Designing a minibinder against the ribonuclease P protein

A phenylalanine on one of the target's helices offers an aromatic ring to the binder, at a site otherwise notable for its lysines and arginines. The target is the ribonuclease P protein component of Haemophilus influenzae, and the binder is a three-helix protein of 72 residues.

Target sequence: MVKLNFSRELRLLTPIQFKNVFEQPFRASTPEITILARKNNLEHPRLGLTVAKKHLKRAHERNRIKRLVRESFRLSQHRLPAYDFVFVAKNGIGKLDNSAFAQILEKLWQRHIRLAQKS

Starting binder sequence: EDDEEDFAIMLEILLAILEELEEGSKEYREAARAGERIAEFIEERIKKLDKRTTKVLREILKILIIYFANLQ

This is the structural model for those sequences.
């Protein structure tokens, strides 16, 4: 049984991964969300999440955002290129309901898929 | 421009890492708080910084992100 590694897979970026993502990443943004991406040397994508308190002061709100992004990523992983993705929450993210959030994430995933195909 | 936006995003990432570390670690709580104050100070002044200073701070931010991410 392999469920013991699920939480380690959700910790998708090590210090080396963060260094690589800052080396000319692809960027896709809306006013509320930026997703950075950089090709990795694996055969699957990875996800890092950041949600600063200044955007959502309550911990349960930040955890809701993290859950929505992880679920979207998990469902999309077989379509996503072998890139390291970093999700960055911005102002206004807390106003998004689940449907709007999902639509924005799908748009940003598609943008990164297109950018990866052109590189 | 792209350099300013990249710098602002790096500050967002660093701040989130430090806040999570502060909440999850007694050992590193004070260092995380100090880092948060430094990141906030820089963020308030980002538009007043010259390009040379911004370039240096960007490299320092990379080092800080890597360091604090590794403590988790």
């Amino acid at each position: 049984m392999v469920k013991l590694n699920f939480s380690r897979e959700l910790r998708l970026l090590t210090p080396i991964q963060f260094k690589n993502v800052f080396e000319q990443p692809f960027r896709a943004s809306t006013p509320e969300i930026t997703i950075l991406a950089r090709k990795n040397n694996l055969e699957h994508p990875r996800l890092g999440l950041t949600v600063a308190k200044k955007h959502l002061k309550r911990a349960h709100e930040r955890n809701r955002i993290k859950r929505l992004v992880r679920e979207s990523f998990r469902l999309s992983q077989h379509r996503l290129p072998a890139y390291d993705f970093v999700f960055v929450a911005k102002n206004g993210i807390g106003k998004l309901d689940n449907s709007a959030f999902a639509q924005i994430l799908e748009k940003l995933w598609q943008r990164h898929i297109r950018l990866a195909q052109k590189s | 421009e792209d350099d300013e936006e990249d710098f602002a995003i790096m500050l967002e990432i660093l701040l989130a890492i430090l806040e999570e570390l502060e909440e999850g670690s007694k050992e590193y709580r004070e260092a995380a708080r100090a880092g948060e104050r430094i990141a906030e100070f820089i963020e308030e002044r980002i538009k007043k910084l010259d390009k040379r200073t911004t370039k240096v701070l960007r490299e320092i931010l990379k080092i800080l992100i890597i360091y604090f991410a590794n403590l988790q």

All structures here are modelled, and each effect on binding comes from a computed score rather than a measurement.

That phenylalanine is target Phe22. At the start it meets Ile13 from the binder's first helix, and Lys62 and Ile65 from the third. The first helix also crosses the target's strands at Thr34, Thr50 and Val88, while acidic binder residues pair with target Arg27, Lys53, Lys54 and Arg62. Mutations are always in the binder, and each trial is compared with the reference, meaning the best design so far.

1. Serine in place of Ala16, with asparagine in place of Glu44, is expected to hurt. Ala16 rests against target Thr50, whereas Glu44, on the second helix, has no lasting partner on the target. The variant cannot be placed reliably. Burying a polar hydroxyl at position 16 may be costly, although the other mutation could contribute.

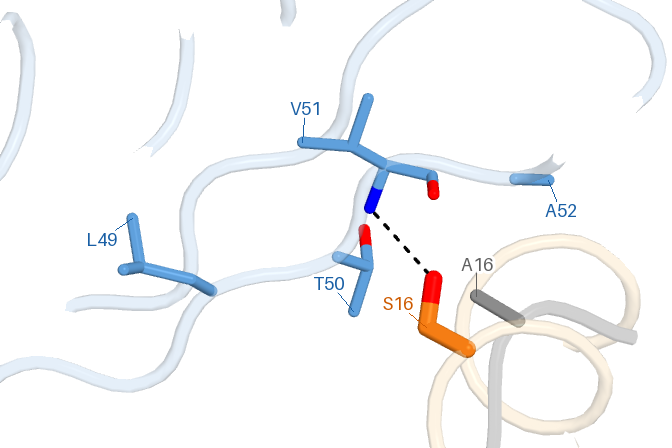
Serine in place of Ala16 near target Thr50, Val51 and Ala52, with the old side chain gray, the new one orange and target residues blue. In every panel, a dashed line is a polar contact in that particular model; the text follows the consensus of the predictions, so the two can differ.

2. With glutamine in place of Asp6 and methionine in place of Ala16, predicted binding is greatly reduced. Neutral glutamine cannot reproduce the salt bridge from Asp6 to target Arg27, and methionine may be too long for the space beside target Thr50. No dependable complex emerges, so both explanations are inferences.

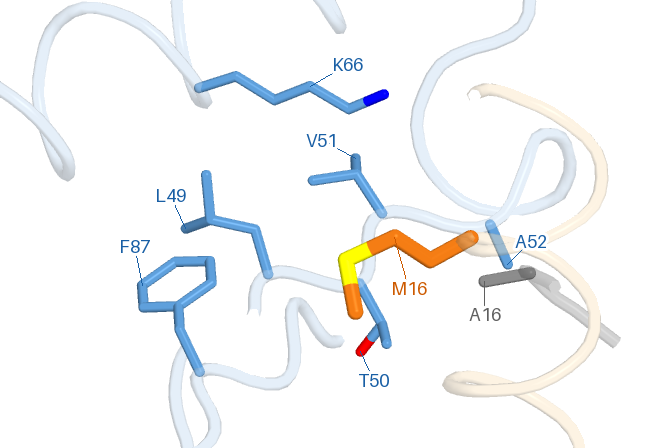
Methionine in place of Ala16, overlaid on the reference pose beside target Leu49, Thr50 and Lys66.

3. Serine in place of Glu19, tyrosine in place of Glu23 and asparagine in place of Ile66 are together predicted to be very harmful. In the reference, Glu19 hydrogen-bonds to the backbone of target Lys53, Glu23 pairs with target Lys53 and Arg62, and Ile66 lies against target Pro15 and Lys19. The new arrangement is uncertain, but giving up both negative charge and hydrophobic surface plausibly weakens separate parts of the interface.

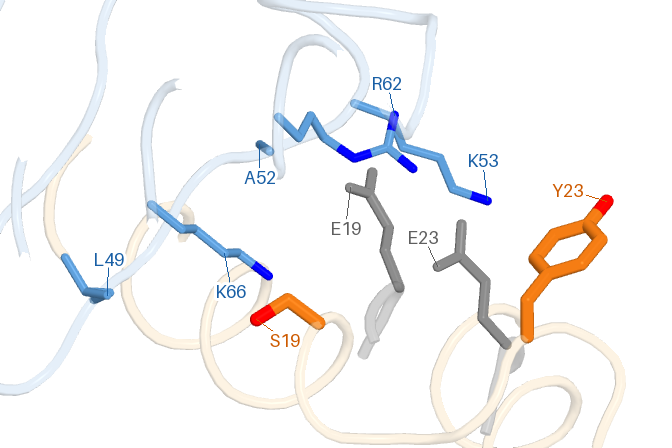
Serine in place of Glu19 and tyrosine in place of Glu23, overlaid on the reference pose near target Lys53 and Arg62.

4. The variant with valine in place of Ile9 and aspartate in place of Asn70 is inferior by the score. Ile9 sits against target Arg27, Thr34 and Val88, and Asn70 against target Pro15. A charge beside nonpolar proline may be unfavorable, but without a trustworthy model of the complex, neither mutation can be singled out.

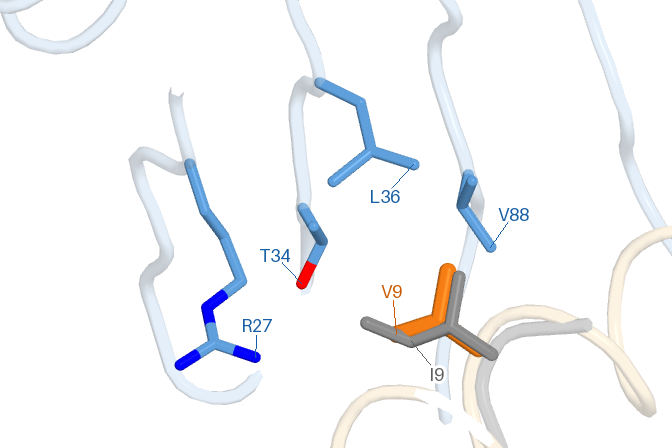
Valine in place of Ile9, among target Arg27, Thr34, Leu36 and Val88.

5. Leucine in place of Glu12 and glutamine in place of Glu19 are expected to hurt badly. Glu12 forms a salt bridge with target Lys54 and a hydrogen bond with target His55, and a leucine side chain can do neither. Glutamine removes another charge beside target Lys53. The variant's position is unresolved, but it probably complements this basic patch less well.

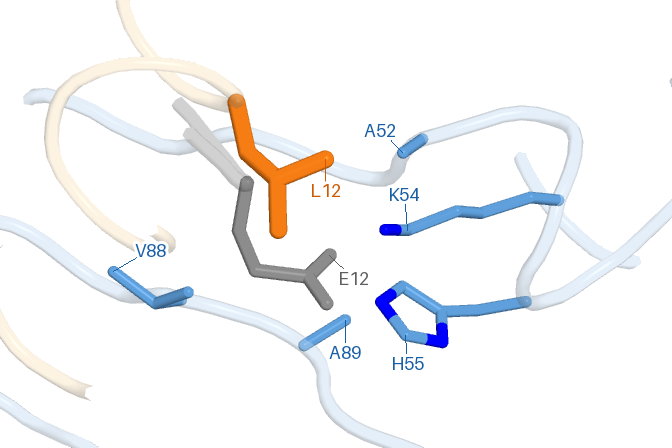
Leucine in place of Glu12, beside target Ala52, Lys54 and His55.

6. Phenylalanine in place of Glu19, with arginine in place of Gln72, sharply reduces predicted binding. The ring cannot take over glutamate's hydrogen bond to the backbone of target Lys53. Gln72 has no stable contact, though arginine there adds positive charge to a binder facing a basic site. Either could matter, and no reliable structure distinguishes them.

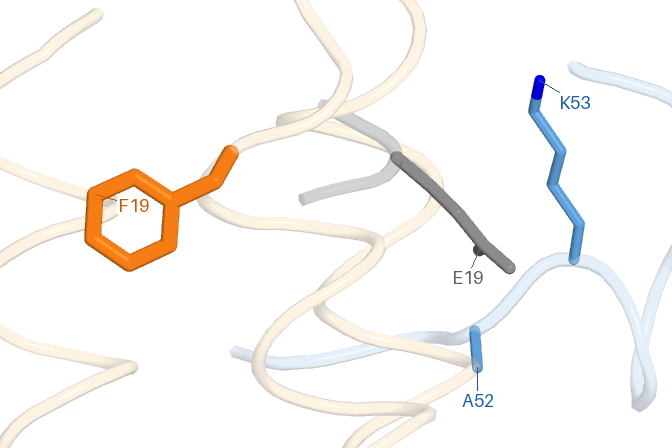
Phenylalanine in place of Glu19, overlaid on the reference pose next to target Ala52 and Lys53.

7. Leucine in place of Ile13 and phenylalanine in place of Ala16 give a design far inferior by the score. Ile13 fits among target Phe22, Thr50 and Val88, with Ala16 one helical turn away. Both replacements are hydrophobic, yet no convincing complex results. Shape is the likely problem: leucine branches differently, and phenylalanine needs much more room than alanine.

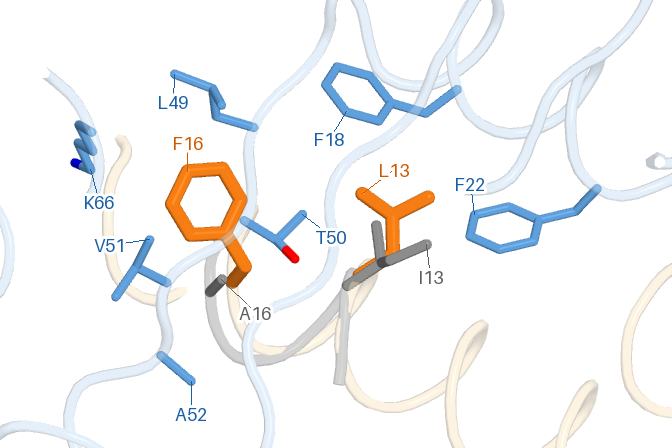
Leucine in place of Ile13 and phenylalanine in place of Ala16, with target Phe18, Phe22 and Thr50.

8. With valine in place of Ile9, valine in place of Ile17 and aspartate in place of Glu19, predicted binding is much reduced. Ile9 lies on the target's strands, Ile17 only grazes target Phe18, and Glu19 engages target Lys53. Each side chain loses a carbon, but the variant has no clear placement, and the old contacts do not explain so large a loss.

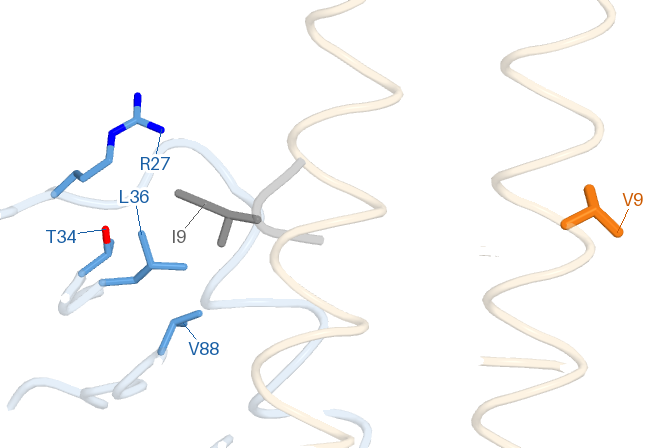
Valine in place of Ile9, overlaid on the reference pose near target Thr34, Leu36 and Val88.

9. Glutamine in place of Ile9, histidine in place of Ile13 and methionine in place of Ile66 are predicted to be strongly harmful. Ile9 and Ile13 both cover target Val88, while Ile66 meets target Pro15 and Lys19. The new contacts cannot be read with confidence. Polar groups at 9 and 13 probably pay to shed water and gain little from this largely nonpolar surface.

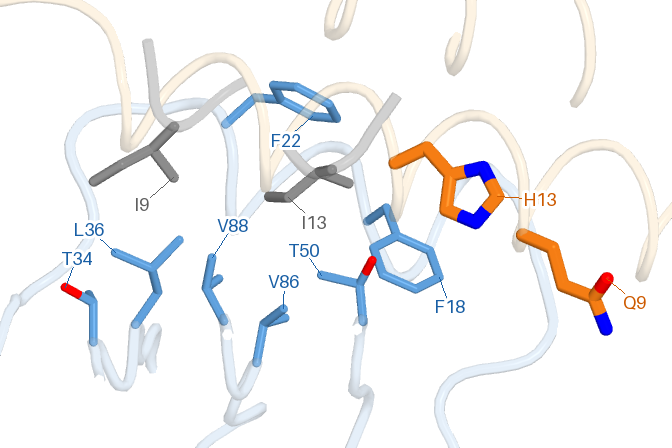
Glutamine in place of Ile9 and histidine in place of Ile13, facing target Phe22, Thr34, Thr50 and Val88.

10. Valine in place of Ile9, tyrosine in place of Leu15 and aspartate in place of Glu19 are expected to help, and all three enter the reference. Val9 keeps target Thr34 and Val88 and trades target Arg27 for Leu36. Tyr15 lies against target Lys54, which leucine only brushes, and Asp19 retains the backbone hydrogen bond to target Lys53. Elsewhere, binder Asp2 gains a salt bridge to target Arg27, while binder Ile66 and Ala69 lose target Pro15 and Phe18, respectively. Trial 8 shares Val9 and Asp19, so the contrast points to gaining Tyr15, keeping Ile17, or both.

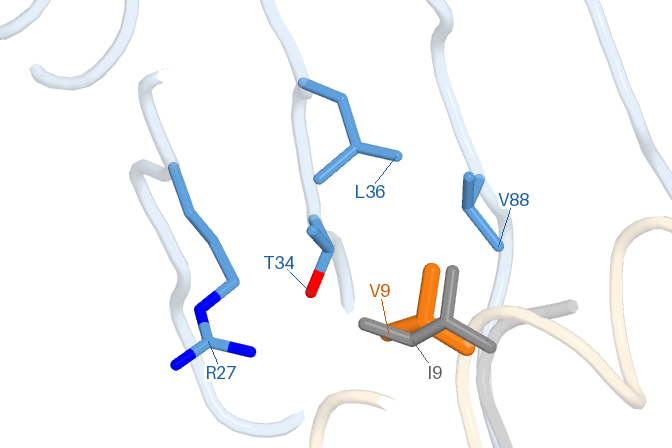
Valine in place of Ile9, shown with target Arg27, Thr34, Leu36 and Val88.

11. With tyrosine in place of Met10 and methionine in place of Ala69, predicted binding is greatly improved, and both are carried forward. Met10 hardly reaches target Phe22, whereas Tyr10 presses against it and target Leu36. Met69 keeps alanine's contact with target Pro15 and extends to target Phe18. Binder Ile66 now also meets those two residues, and binder Lys62 hydrogen-bonds to the backbone of target Phe22. The larger side chains appear to fill space around the target's aromatic rings, though their separate contributions are unknown.

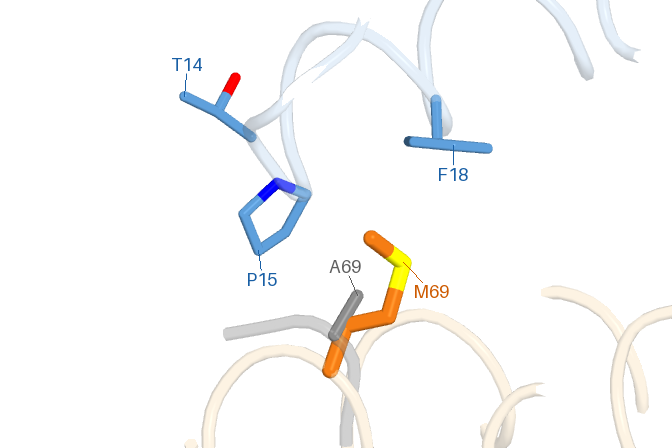
Methionine in place of Ala69, beside target Thr14, Pro15 and Phe18.

12. Isoleucine in place of Asp2, valine in place of Ile13 and serine in place of Ala16 are expected to hurt considerably. The salt bridge from position 2 to target Arg27 disappears. Val13 still reaches target Phe22 and Val88 and adds Thr50, while Ser16 exchanges packing against target Val51 for a hydrogen bond to its backbone. However, binder Tyr10 loses target Leu36 and binder Ile66 loses target Phe22, suggesting that small local changes loosen the wider fit.

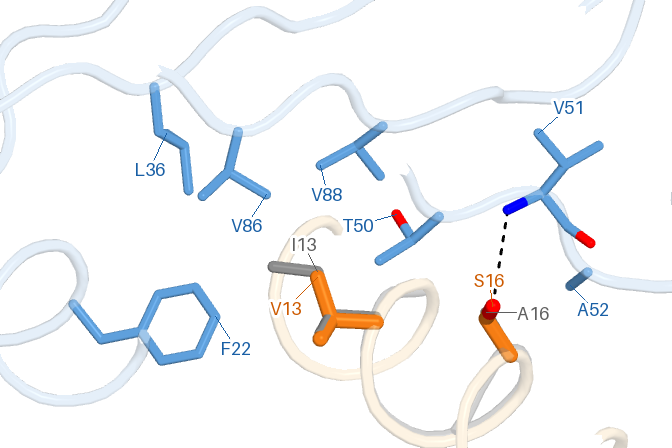
Valine in place of Ile13 and serine in place of Ala16, with target Phe22, Thr50, Val51 and Val88.

13. Isoleucine in place of Tyr10, glutamate in place of Asp19 and tyrosine in place of Asn70 make the design far inferior by the score. No reliable complex is found. Losing the ring that contacts target Phe22 and Leu36 is a plausible cause, as is crowding target Pro15 from position 70. Glutamate at 19 already bonds to target Lys53 in the starting design, making it a less obvious suspect.

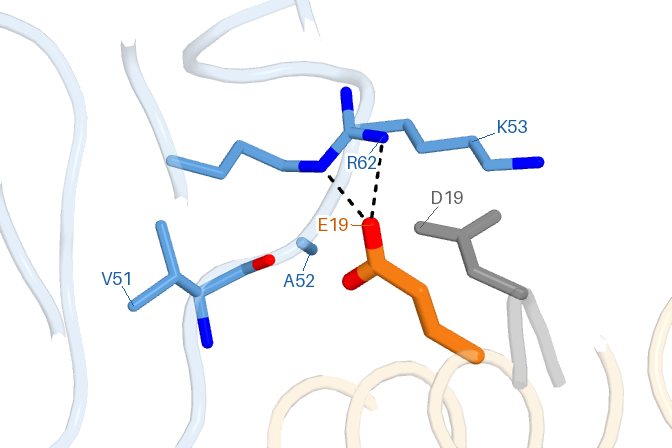
Glutamate in place of Asp19, near target Ala52, Lys53 and Arg62.

14. Aspartate in place of Glu5, histidine in place of Val9 and methionine in place of Ala16 are predicted to be severely harmful. In the reference, Glu5 pairs with target Arg27, Val9 nestles among target Thr34, Leu36 and Val88, and Ala16 lies against target Thr50, Val51 and Ala52. The variant's geometry is uncertain, but added bulk at 9 and 16 could lift the helix away.

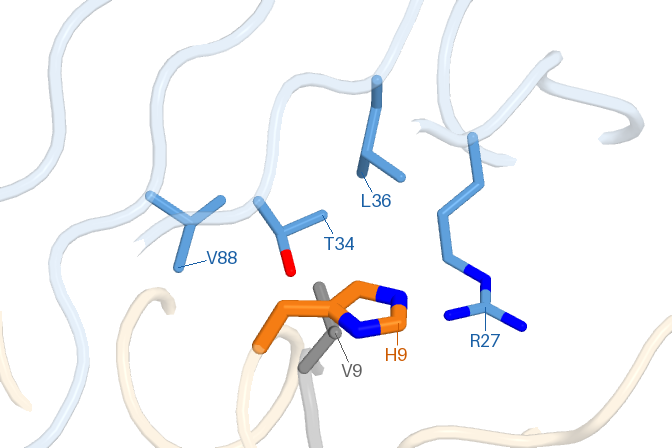
Histidine in place of Val9, among target Arg27, Thr34, Leu36 and Val88.

15. The design with glutamate in place of Asp6 and threonine in place of Ile17 is superior by the score and becomes the reference. Glu6 preserves the salt bridge to target Arg27, and neither residue at 17 makes a persistent contact. The longer acid may reach arginine more comfortably, but the contacts themselves do not explain the gain.

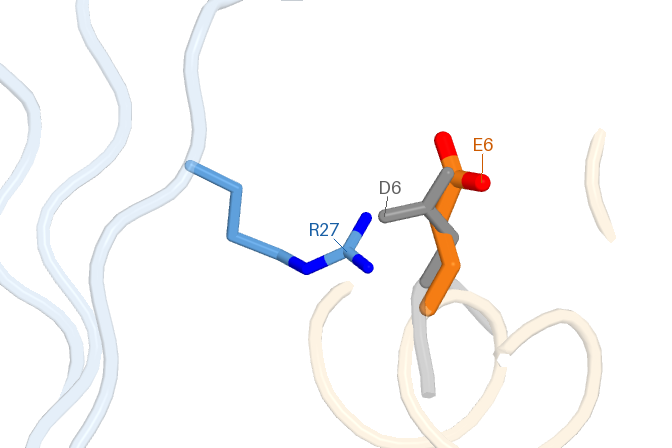
Glutamate in place of Asp6, next to target Arg27.

16. Phenylalanine in place of Tyr15 and glycine in place of Asn70 leave predicted binding essentially unchanged, so the reference stays. Phe15 rests on target Lys54 as tyrosine does, suggesting that the hydroxyl is dispensable. Gly70 gives up most of the contact with target Pro15, apparently at little cost, although opposing effects could cancel.

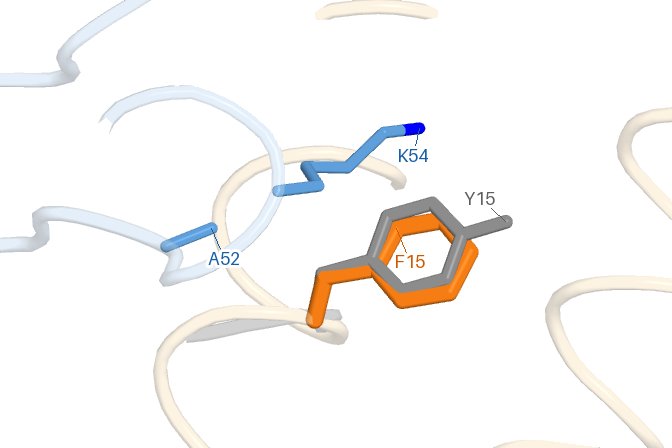
Phenylalanine in place of Tyr15, beside target Ala52 and Lys54.

17. Valine in place of Tyr10 and threonine in place of Ile13 are expected to hurt greatly. Val10 no longer holds target Phe22 or Leu36, and Thr13 keeps target Phe22 and Thr50 but loses Val88. Binder Ala16, Ile65 and Ile66 also lose target Val51, Phe22 and Phe18, respectively. Binder Glu5 gains a hydrogen bond to target Thr34 and a salt bridge to target Lys90, which seemingly cannot offset the thinner hydrophobic packing.

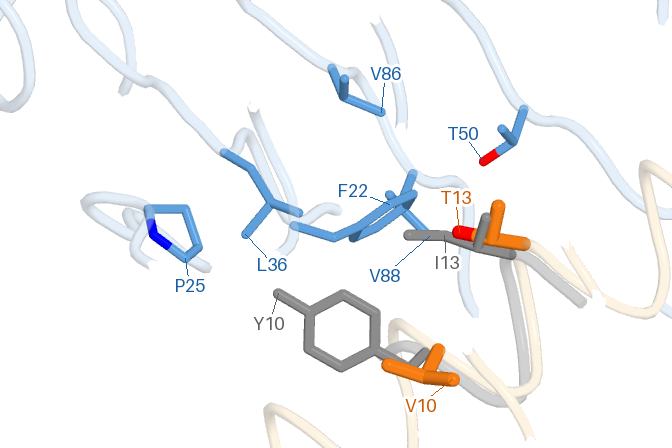
Valine in place of Tyr10 and threonine in place of Ile13, facing target Phe22, Leu36, Thr50 and Val88.

The best design overall comes from trial 15, and its predicted binding is greatly improved over the start, with a confidently modelled interface. It carries the new residues Glu6, Val9, Tyr10, Tyr15, Thr17, Asp19 and Met69.

Final binder sequence: EDDEEEFAVYLEILYATLDELEEGSKEYREAARAGERIAEFIEERIKKLDKRTTKVLREILKILIIYFMNLQ

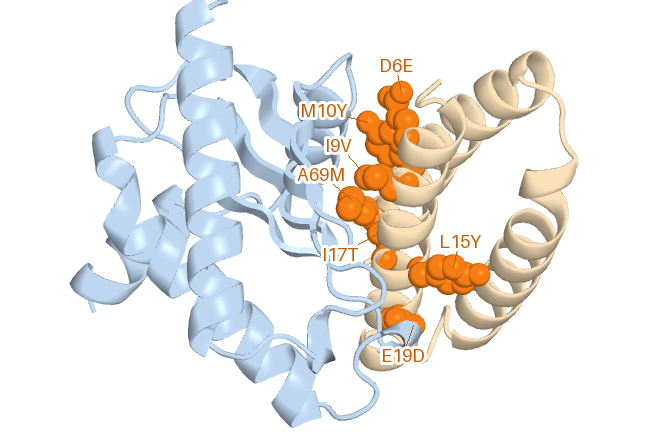
The whole final complex, with the target pale blue, the binder pale orange and side chains that differ from the start as orange spheres.

The predictions favor a closely fitted hydrophobic center around target Phe22 and the neighboring strands. On the binder's first helix, that means an aromatic residue such as tyrosine at 10, isoleucine at 13, a compact branched side chain at 9, and alanine at 16, where the helix approaches target Thr50. On the third helix, Lys62, Ile65, Ile66 and a long nonpolar residue such as methionine at 69 cover target Pro15, Phe18 and Phe22 between them.

Around this center, the predictions favor acidic binder residues: positions 2 and 6 toward target Arg27, 12 toward target His55, 19 at the backbone of target Lys53, 23 toward target Lys53 and Arg62, and 43 toward target Lys54. Either tyrosine or phenylalanine at binder position 15 can lie against that last lysine.

Designs fare worse in the predictions when they enlarge position 16, put polar groups at 9 or 13, remove the ring at 10, or strip acids from the rim. Because every trial combines mutations, these preferences describe patterns across designs, and no single mutation's effect is established alone.